# Nanobody variants against the flagellar protein FliL

The target is the flagellar protein FliL from Methylococcaceae, possibly a single domain of it. Residues are numbered sequentially along each chain as shown.

Target sequence, FliL: MRLSVLLLSFLLMSSWAYANEGSSSGEGGMEYLEITPKITVNLAEPRSYLLVNVQLLAEGPKAVEKLKKHMPAIKHELIMLLSGRSTDSIQTMEQREALRKETAAAIKKTLEHYEDSDGFRDAFFSEFLINY

Starting nanobody: QVQLVESGGGLVQAGGSLRLSCAASGSIFDISQMGWYRQAPGKQREVVATSGYSGRIYYADSVKGRFTISRDNDKNTVDLQMNNLKPEDTADYYCRADAISEDGLITEYWGQGTQVTVSS

Here is the predicted structure of the unmutated complex.
């Protein structure tokens, strides 16, 4: 009984979350929207690159729709922001946290340009890989 | 397609100055970074200086205080002012630009190089 209920709840929640990628179920609900594909940019050092997986935090289904609408502009801004940094400028936790805050601010500014920033809350790196 | 045209290389005595220029032309949407790289005989290509679109600048430690990079985003040009040149600055200097397509793909472009020779 408990296991069957948990499995059904898990499957329904998983299906609901997947089915609602384009339309969130709750008006005040917080959702993560992943930027896909992962962002890869060249760093300053030859043959070095940064790979990041960016998660966008949005409140409500309208905010999620606006993020999807403006995804090309958001990706472009992030590539411009992240490209050409030296590897030693993105090593420490403080440097990466500063970069995360700068990333969230750049996304908010992009959305404000289109008057579509309401409900965007934050951005996070779920992957941060420097490759030589 | 993007083409990079470099100029300004040559022979100079130690302590002297040169200015390198690079212009990007062709089918350009946006350039996320431009920079100067160099390769001495028998060595790997190394970064000298880069300039990001938003004005972020990086210099290799070996050139800090002597070299100055400047970028004009409207003309898609990048210049390298090289002062107090040393024999160890002798190399082929290459311009690089990373161009972004409208679908977010990055392509790096390189110039043909310009030779800088610093005699003692």
């Amino acid at each position: 009984m408990r296991l069957s209920v948990l499995l059904l709840s898990f499957l329904l929640m998983s299906s609901w979350a997947y089915a609602n990628e384009g339309s969130s179920s709750g008006e005040g609900g917080m959702e993560y929207l992943e930027i896909t594909p992962k962002i890869t940019v060249n760093l300053a050092e030859p043959r070095s690159y940064l790979l990041v997986n960016v998660q966008l935090l949005a409140e409500g289904p309208k905010a999620v729709e606006k993020l999807k609408k403006h995804m090309p502009a958001i990706k472009h801004e992030l590539i411009m922001l992240l490209s050409g940094r030296s590897t030693d400028s993105i090593q420490t936790m403080e440097q990466r946290e500063a970069l995360r805050k700068e990333t969230a601010a750049a996304i908010k500014k992009t959305l404000e340009h289109y008057e579509d920033s309401d409900g965007f809350r934050d951005a996070f790196f779920s992957e941060f890989l420097i490759n030589y | 397609q993007v083409q990079l045209v470099e100029s300004g290389g040559g022979l100079v005595q130690a302590g002297g100055s040169l200015r390198l220029s690079c212009a990007a032309s062709g089918s350009i949407f946006d350039i996320s970074q431009m920079g100067w790289y160099r390769q001495a005989p028998g060595k790997q290509r190394e970064v000298v200086a880069t300039s990001g679109y938003s004005g972020r600048i990086y210099y290799a430690d070996s050139v800090k205080g002597r070299f100055t990079i400047s970028r004009d985003n409207d003309k898609n040009t990048v210049d390298l002012q090289m002062n107090n040149l040393k024999p160890e600055d002798t190399a082929d200097y290459y311009c690089r630009a990373d161009a972004i397509s409208e679908d977010g793909l990055i392509t790096e472009y390189w110039g043909q190089g310009t030779q800088v020779t610093v005699s003692s």

The structures and every effect on binding below are computed, read from how a structure prediction model judges the interface, and none is measured.

## D30Y + I31Y

The first candidate changes two neighbors in CDR1 of the starting design, which is the current lead. D30 hydrogen-bonds to H76 of FliL and also lies against M80, while I31 only grazes M80. In simulations of the complex, the D30Y + I31Y variant is predicted to bind less favorably than the current lead, which stays in place. Neither tyrosine is placed with confidence. Losing the acid beside H76 is a likely cost, though this candidate does not separate the two mutations.

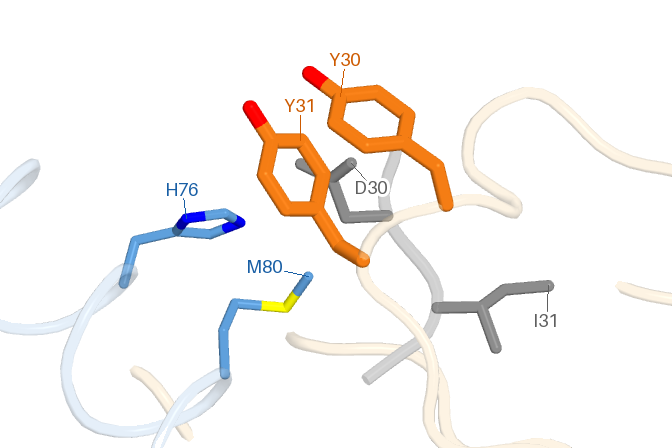
Close-up of D30Y and I31Y laid onto the earlier design's pose, with the old side chains in gray, the new ones in orange, and target residues H76 and M80 in blue. These views use one predicted model apiece and draw its polar contacts as dashes; the text counts only contacts that most of the models share.

## D30N

This candidate keeps a side chain of nearly the same size at position 30 but removes the negative charge that D30 holds near H76. With D30N in place, the binder is predicted to bind FliL worse, and the current lead is unchanged. The model settles on no reliable position for N30. Histidine can carry positive charge, so an acid probably suits this spot better than a neutral amide.

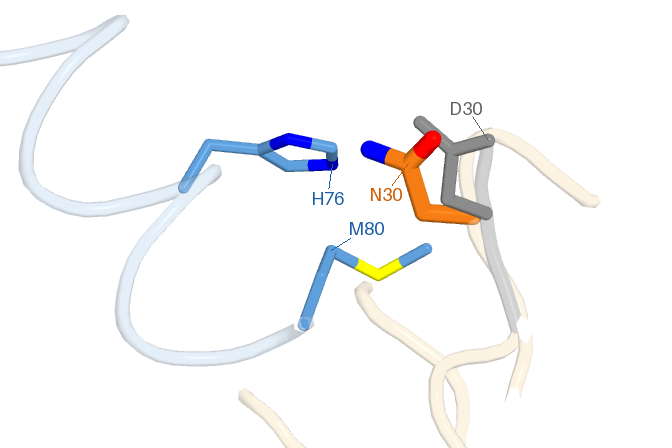
Close-up of D30N laid onto the earlier design's pose, with target residues H76 and M80.

## R96P + I100V

Both mutations fall in CDR3. R96 makes only light contact with N42, L43 and A44 of FliL, and I100 sits among H76, I79 and M80. When R96P and I100V go into the binder, predicted affinity for FliL falls, so neither is carried forward. Neither new residue has a trustworthy placement. Proline's rigid ring may disturb the loop, but the candidate does not show which mutation is responsible.

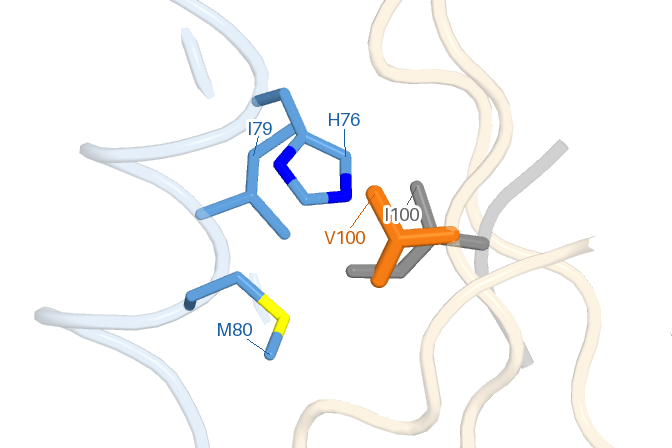
Close-up of I100V, with target residues H76, I79 and M80.

## D98Q

D98, in CDR3, hydrogen-bonds to N42 of FliL. Glutamine is longer and uncharged, yet still able to form hydrogen bonds. In simulations, the D98Q variant is predicted to bind less favorably than the current lead, which is kept. Q98 is not confidently positioned, so the hydrogen bond cannot be assumed to survive. The extra length may fit poorly where the shorter acid reached N42.

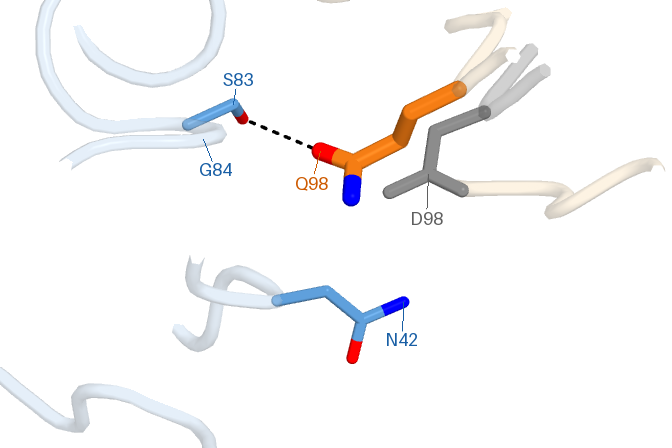
Close-up of D98Q, with target residues N42, S83 and G84.

## S32F + Y53F + R56W

Three mutations come together, one in CDR1 and two in CDR2. S32 and Y53 both rest on M80 of FliL. R56 forms a salt bridge with E102 and hydrogen-bonds to the backbone of L81, despite lying close to the like-charged R85. With all three in place, the binder is predicted to bind worse, and the current lead stands. None of the new side chains is reliably placed. Losing the positive charge opposite E102 is a plausible cause, but the three effects cannot be separated.

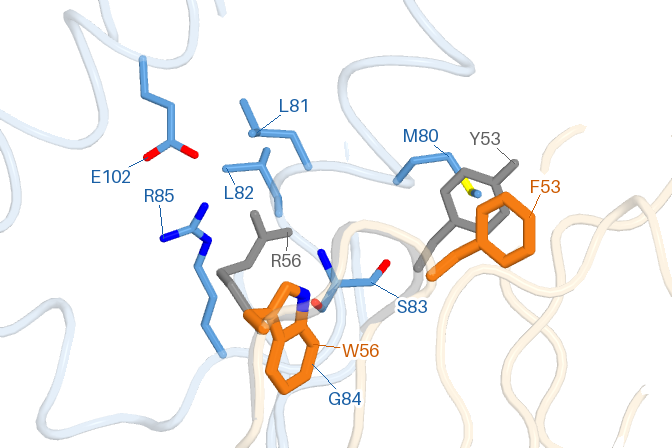
Close-up of Y53F and R56W laid onto the earlier design's pose, with target residues M80, L81, L82, S83, G84, R85 and E102.

## D30V

Here the acid at position 30, with its hydrogen bond to H76, gives way to a small hydrophobic side chain. When D30V goes into the binder, predicted affinity for FliL falls, and D30 is retained. V30 has no dependable position in the model. Valine can offer H76 neither a charge nor a side-chain hydrogen bond, which probably accounts for the loss.

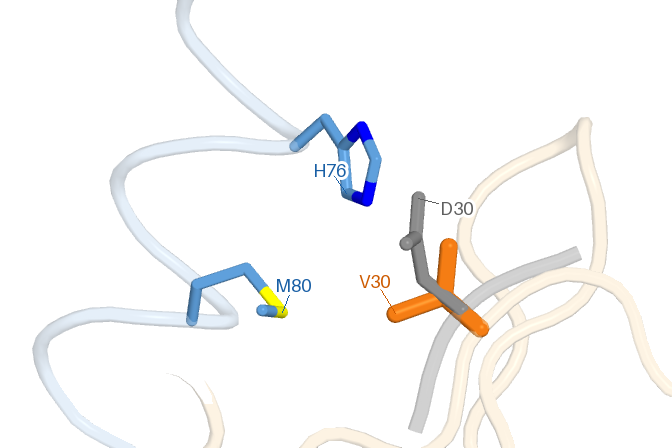
Close-up of D30V, with target residues H76 and M80.

## S32E

S32 is a small CDR1 residue resting against M80 of FliL. Glutamate makes it longer and negatively charged. In simulations, the S32E variant is predicted to bind less favorably than the current lead, which does not change. The model is unsure where E32 goes. A charged group is likely a poor neighbor for the nonpolar side chain of M80.

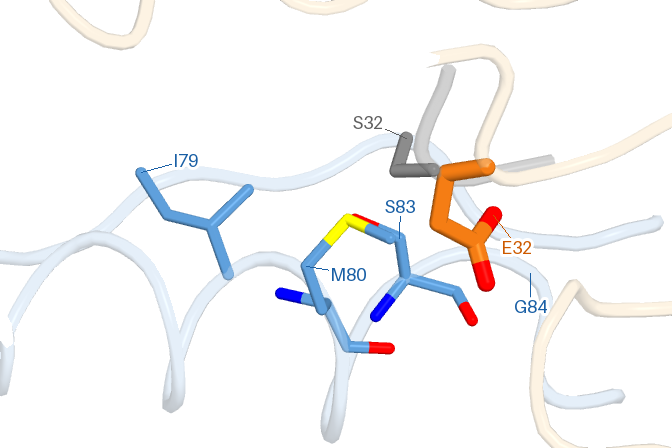
Close-up of S32E, with target residues I79, M80, S83 and G84.

## T50M

T50, in CDR2, touches A44 of FliL. Methionine replaces it with a longer, more flexible and fully nonpolar side chain. With T50M in place, the binder is predicted to bind FliL worse, and T50 stays. M50 is not confidently placed, so the contacts do not explain the result; the added bulk is one possibility.

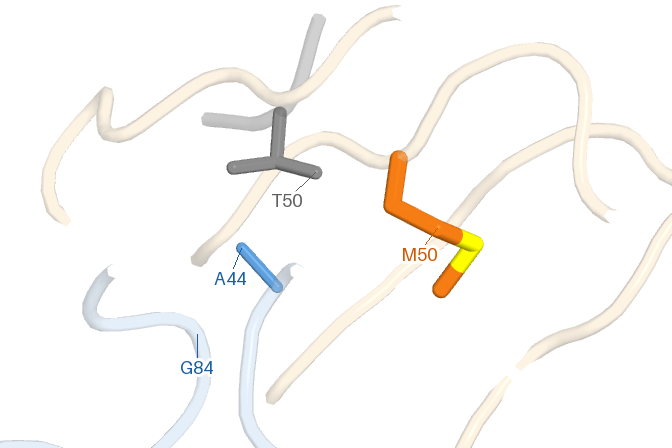
Close-up of T50M, with target residues A44 and G84.

## I106F

I106, in CDR3, lies against V41 and I79 of FliL. Phenylalanine keeps the position hydrophobic but adds an aromatic ring. When I106F goes into the binder, predicted affinity for FliL rises, and this candidate becomes the current lead. F106 stays on I79 and reaches S83, but leaves V41. Elsewhere, R96 gains a hydrogen bond to the backbone of L43, while Q33, V47 and T50 lose contacts. The larger nonpolar surface may help, although the contacts are traded rather than simply added.

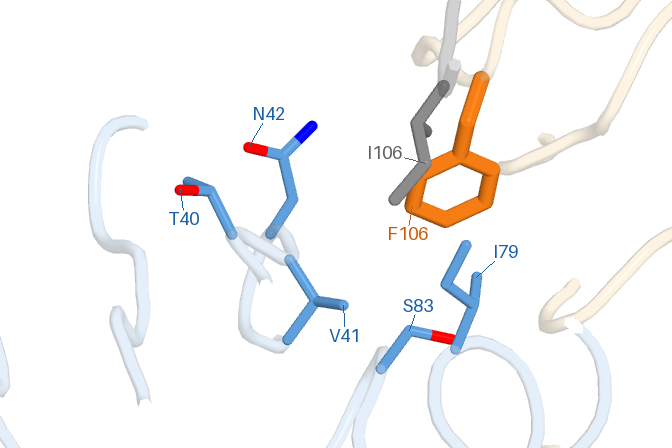
Close-up of I106F, with target residues T40, V41, N42, I79 and S83.

## D98L + I100V + G104L

Three CDR3 mutations are made on the I106F design. In this lead, D98 has only slight contact with N42 of FliL, I100 has little with H76 and M80, and G104 has none that is steady. In simulations, the triple variant is predicted to bind far more favorably than the current lead and replaces it. L98 now sits against N42 and S83, V100 against H76, I79 and M80, and L104 against K75 and H76. Q33 also gains a hydrogen bond to the backbone of G84. The added nonpolar contact probably drives the gain, but the share of each mutation is unknown.

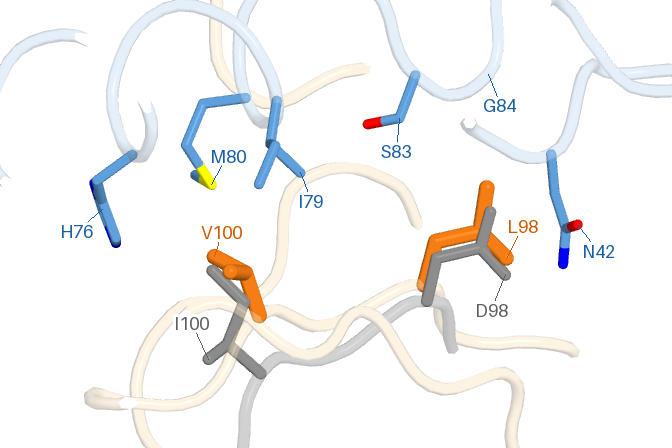
Close-up of D98L and I100V, with target residues N42, H76, I79, M80, S83 and G84.

## L98P

This candidate replaces the recently introduced L98, which contacts N42 and S83 of FliL. With L98P in place, the binder is predicted to bind far worse, and L98 is kept. P98 has no reliable placement. Proline has less side chain to offer and restricts the backbone, either of which could upset this part of CDR3.

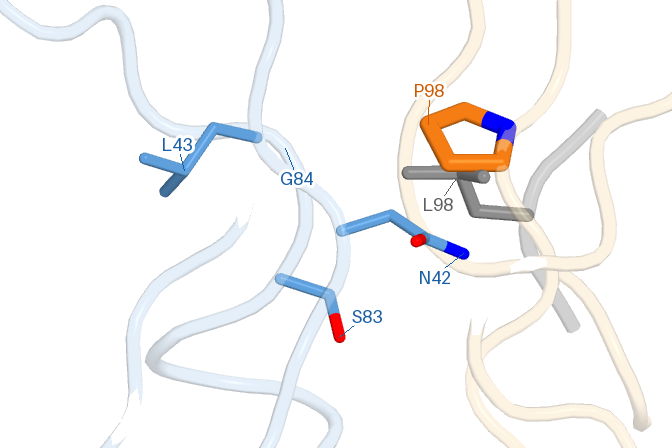
Close-up of L98P, with target residues N42, L43, S83 and G84.

## S32A + Q33S

Both CDR1 side chains are shortened. S32 touches M80 and hydrogen-bonds to S83 of FliL; Q33 lies on G84 and hydrogen-bonds to its backbone. When S32A and Q33S go into the binder, predicted affinity for FliL rises, and the pair joins the current lead. A32 keeps its contact with M80, while S33 has only a faint one with G84. Two hydrogen bonds disappear, so the contacts do not explain the improvement.

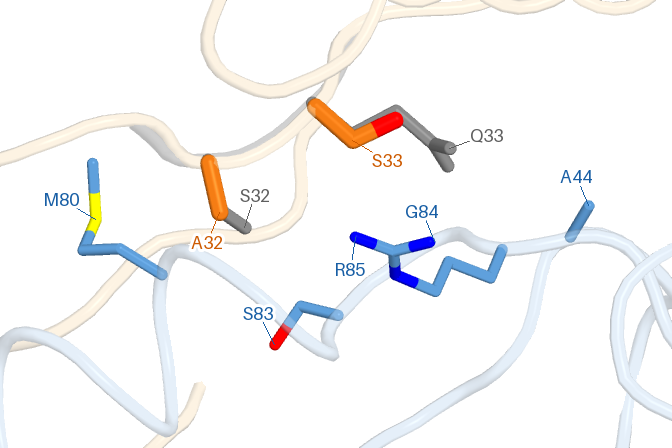
Close-up of S32A and Q33S, with target residues A44, M80, S83, G84 and R85.

## F106V

F106, introduced earlier, now touches N42 and I79 of FliL. Valine is smaller and not aromatic, but still hydrophobic. In simulations, the F106V variant is predicted to bind more favorably than the current lead and takes its place. V106 contacts V41 and N42, giving up I79. A compact nonpolar side chain may suit the reshaped CDR3 better than a ring does.

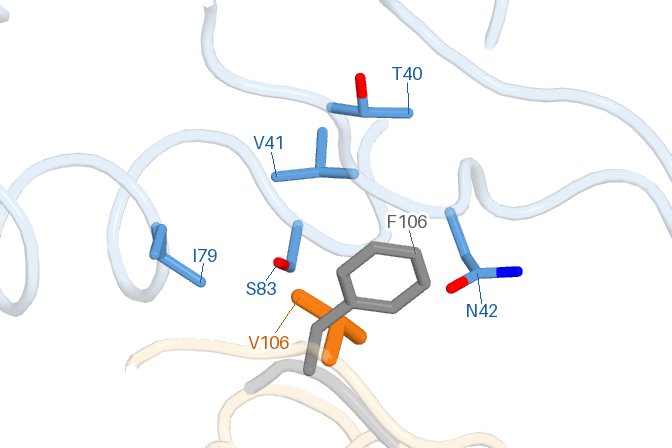
Close-up of F106V, with target residues T40, V41, N42, I79 and S83.

## A32L + R56W + R96L

This candidate spans all three CDRs. A32 touches M80 of FliL, R56 pairs with E102 and lies along R85, and R96 hydrogen-bonds to the backbone of L43 and A44. With the three mutations in place, the binder is predicted to bind far worse, and none is kept. No replacement is confidently placed. Removing two arginines takes away a salt bridge and hydrogen bonds, a likely cause, though the larger residue at 32 may contribute.

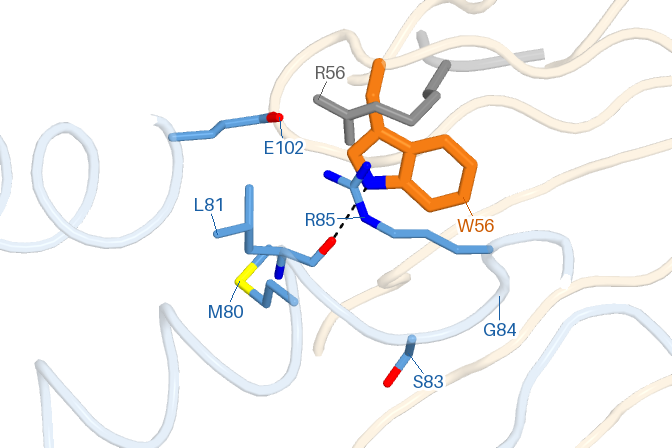
Close-up of R56W, with target residues M80, L81, S83, G84, R85 and E102.

## T50Y + R56Q + V100Q

Two CDR2 mutations join one in CDR3. T50 grazes A44 and G84 of FliL, R56 forms its salt bridge with E102, and V100 sits among H76, I79 and M80. When all three go into the binder, predicted affinity for FliL falls sharply, and the current lead remains. Y50 makes firmer contact with A44 and G84 and adds R85 and S86, but Q56 keeps only R85, and Q100 little more than a brush with H76. Losing a charge pair and placing a polar group among nonpolar neighbors probably outweigh the tyrosine's gains.

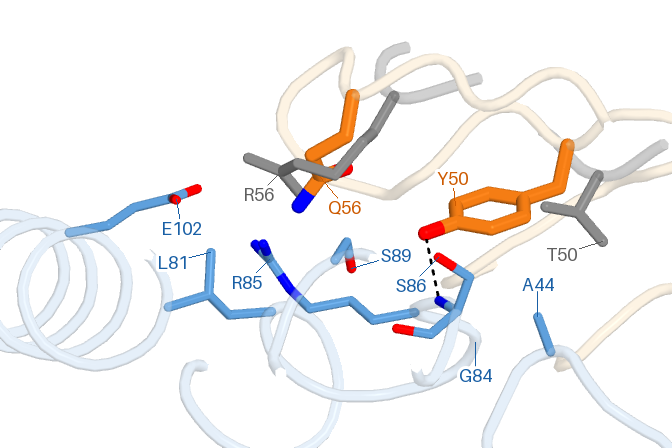
Close-up of T50Y and R56Q, with target residues A44, L81, G84, R85, S86, S89 and E102.

## L98F

L98 is again the starting point, in contact with N42 and S83 of FliL. In simulations, the L98F variant is predicted to bind less favorably than the current lead, so leucine stays. F98 touches N42 and G84 instead. Q44 also loses its hydrogen bond to R47, and V106 its contact with V41. The bulkier ring may displace neighboring contacts.

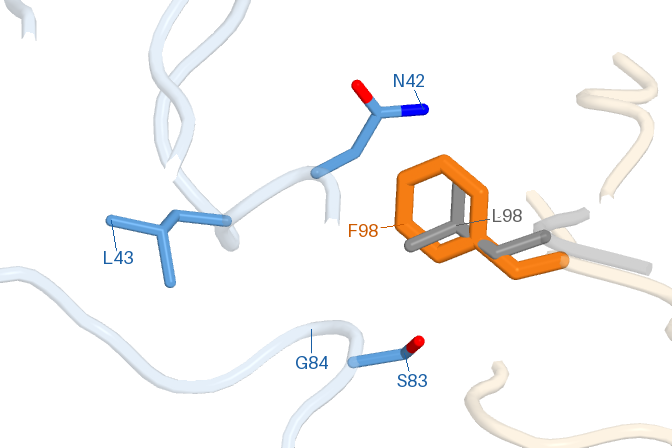
Close-up of L98F, with target residues N42, L43, S83 and G84.

## The best design

The best design is the one reached with F106V. Relative to the start it carries S32A, Q33S, D98L, I100V, G104L and I106V, and it is predicted to bind far more favorably.

Best nanobody: QVQLVESGGGLVQAGGSLRLSCAASGSIFDIASMGWYRQAPGKQREVVATSGYSGRIYYADSVKGRFTISRDNDKNTVDLQMNNLKPEDTADYYCRALAVSEDLLVTEYWGQGTQVTVSS

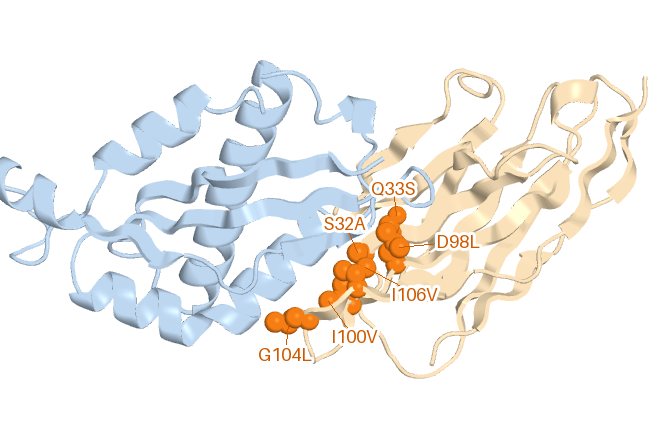
The whole final complex, with the target in pale blue, the binder in pale orange, and the side chains that differ from the start as orange spheres.

## What FliL favors in a binder

The predictions favor a mostly nonpolar CDR3 flanked by a few well-placed charges. At position 98, leucine against N42 and S83 does better than proline or phenylalanine. Valine at 100, among H76, I79 and M80, and leucine at 104, beside P72, K75 and H76, arrived together with L98, so their separate worth is unproven. Position 106 accepts several hydrophobic side chains, with valine preferred over phenylalanine in the final setting.

Position 30 calls for an acid near H76: asparagine and valine both do worse alone, as does tyrosine alongside a second mutation. Position 56 appears to need arginine facing E102, and R96 seems useful for its hydrogen bonds to the backbone of L43 and A44, but both were replaced only in combination with other residues.

Near M80, position 32 seems to want a small, uncharged residue; glutamate is unfavorable, while alanine was favorable together with Q33S. At position 50, threonine is the safer choice, since methionine does worse and tyrosine was tried only within a losing trio. The main things to avoid are proline at 98, a negative charge at 32, and trading away the charges at 30 and 56.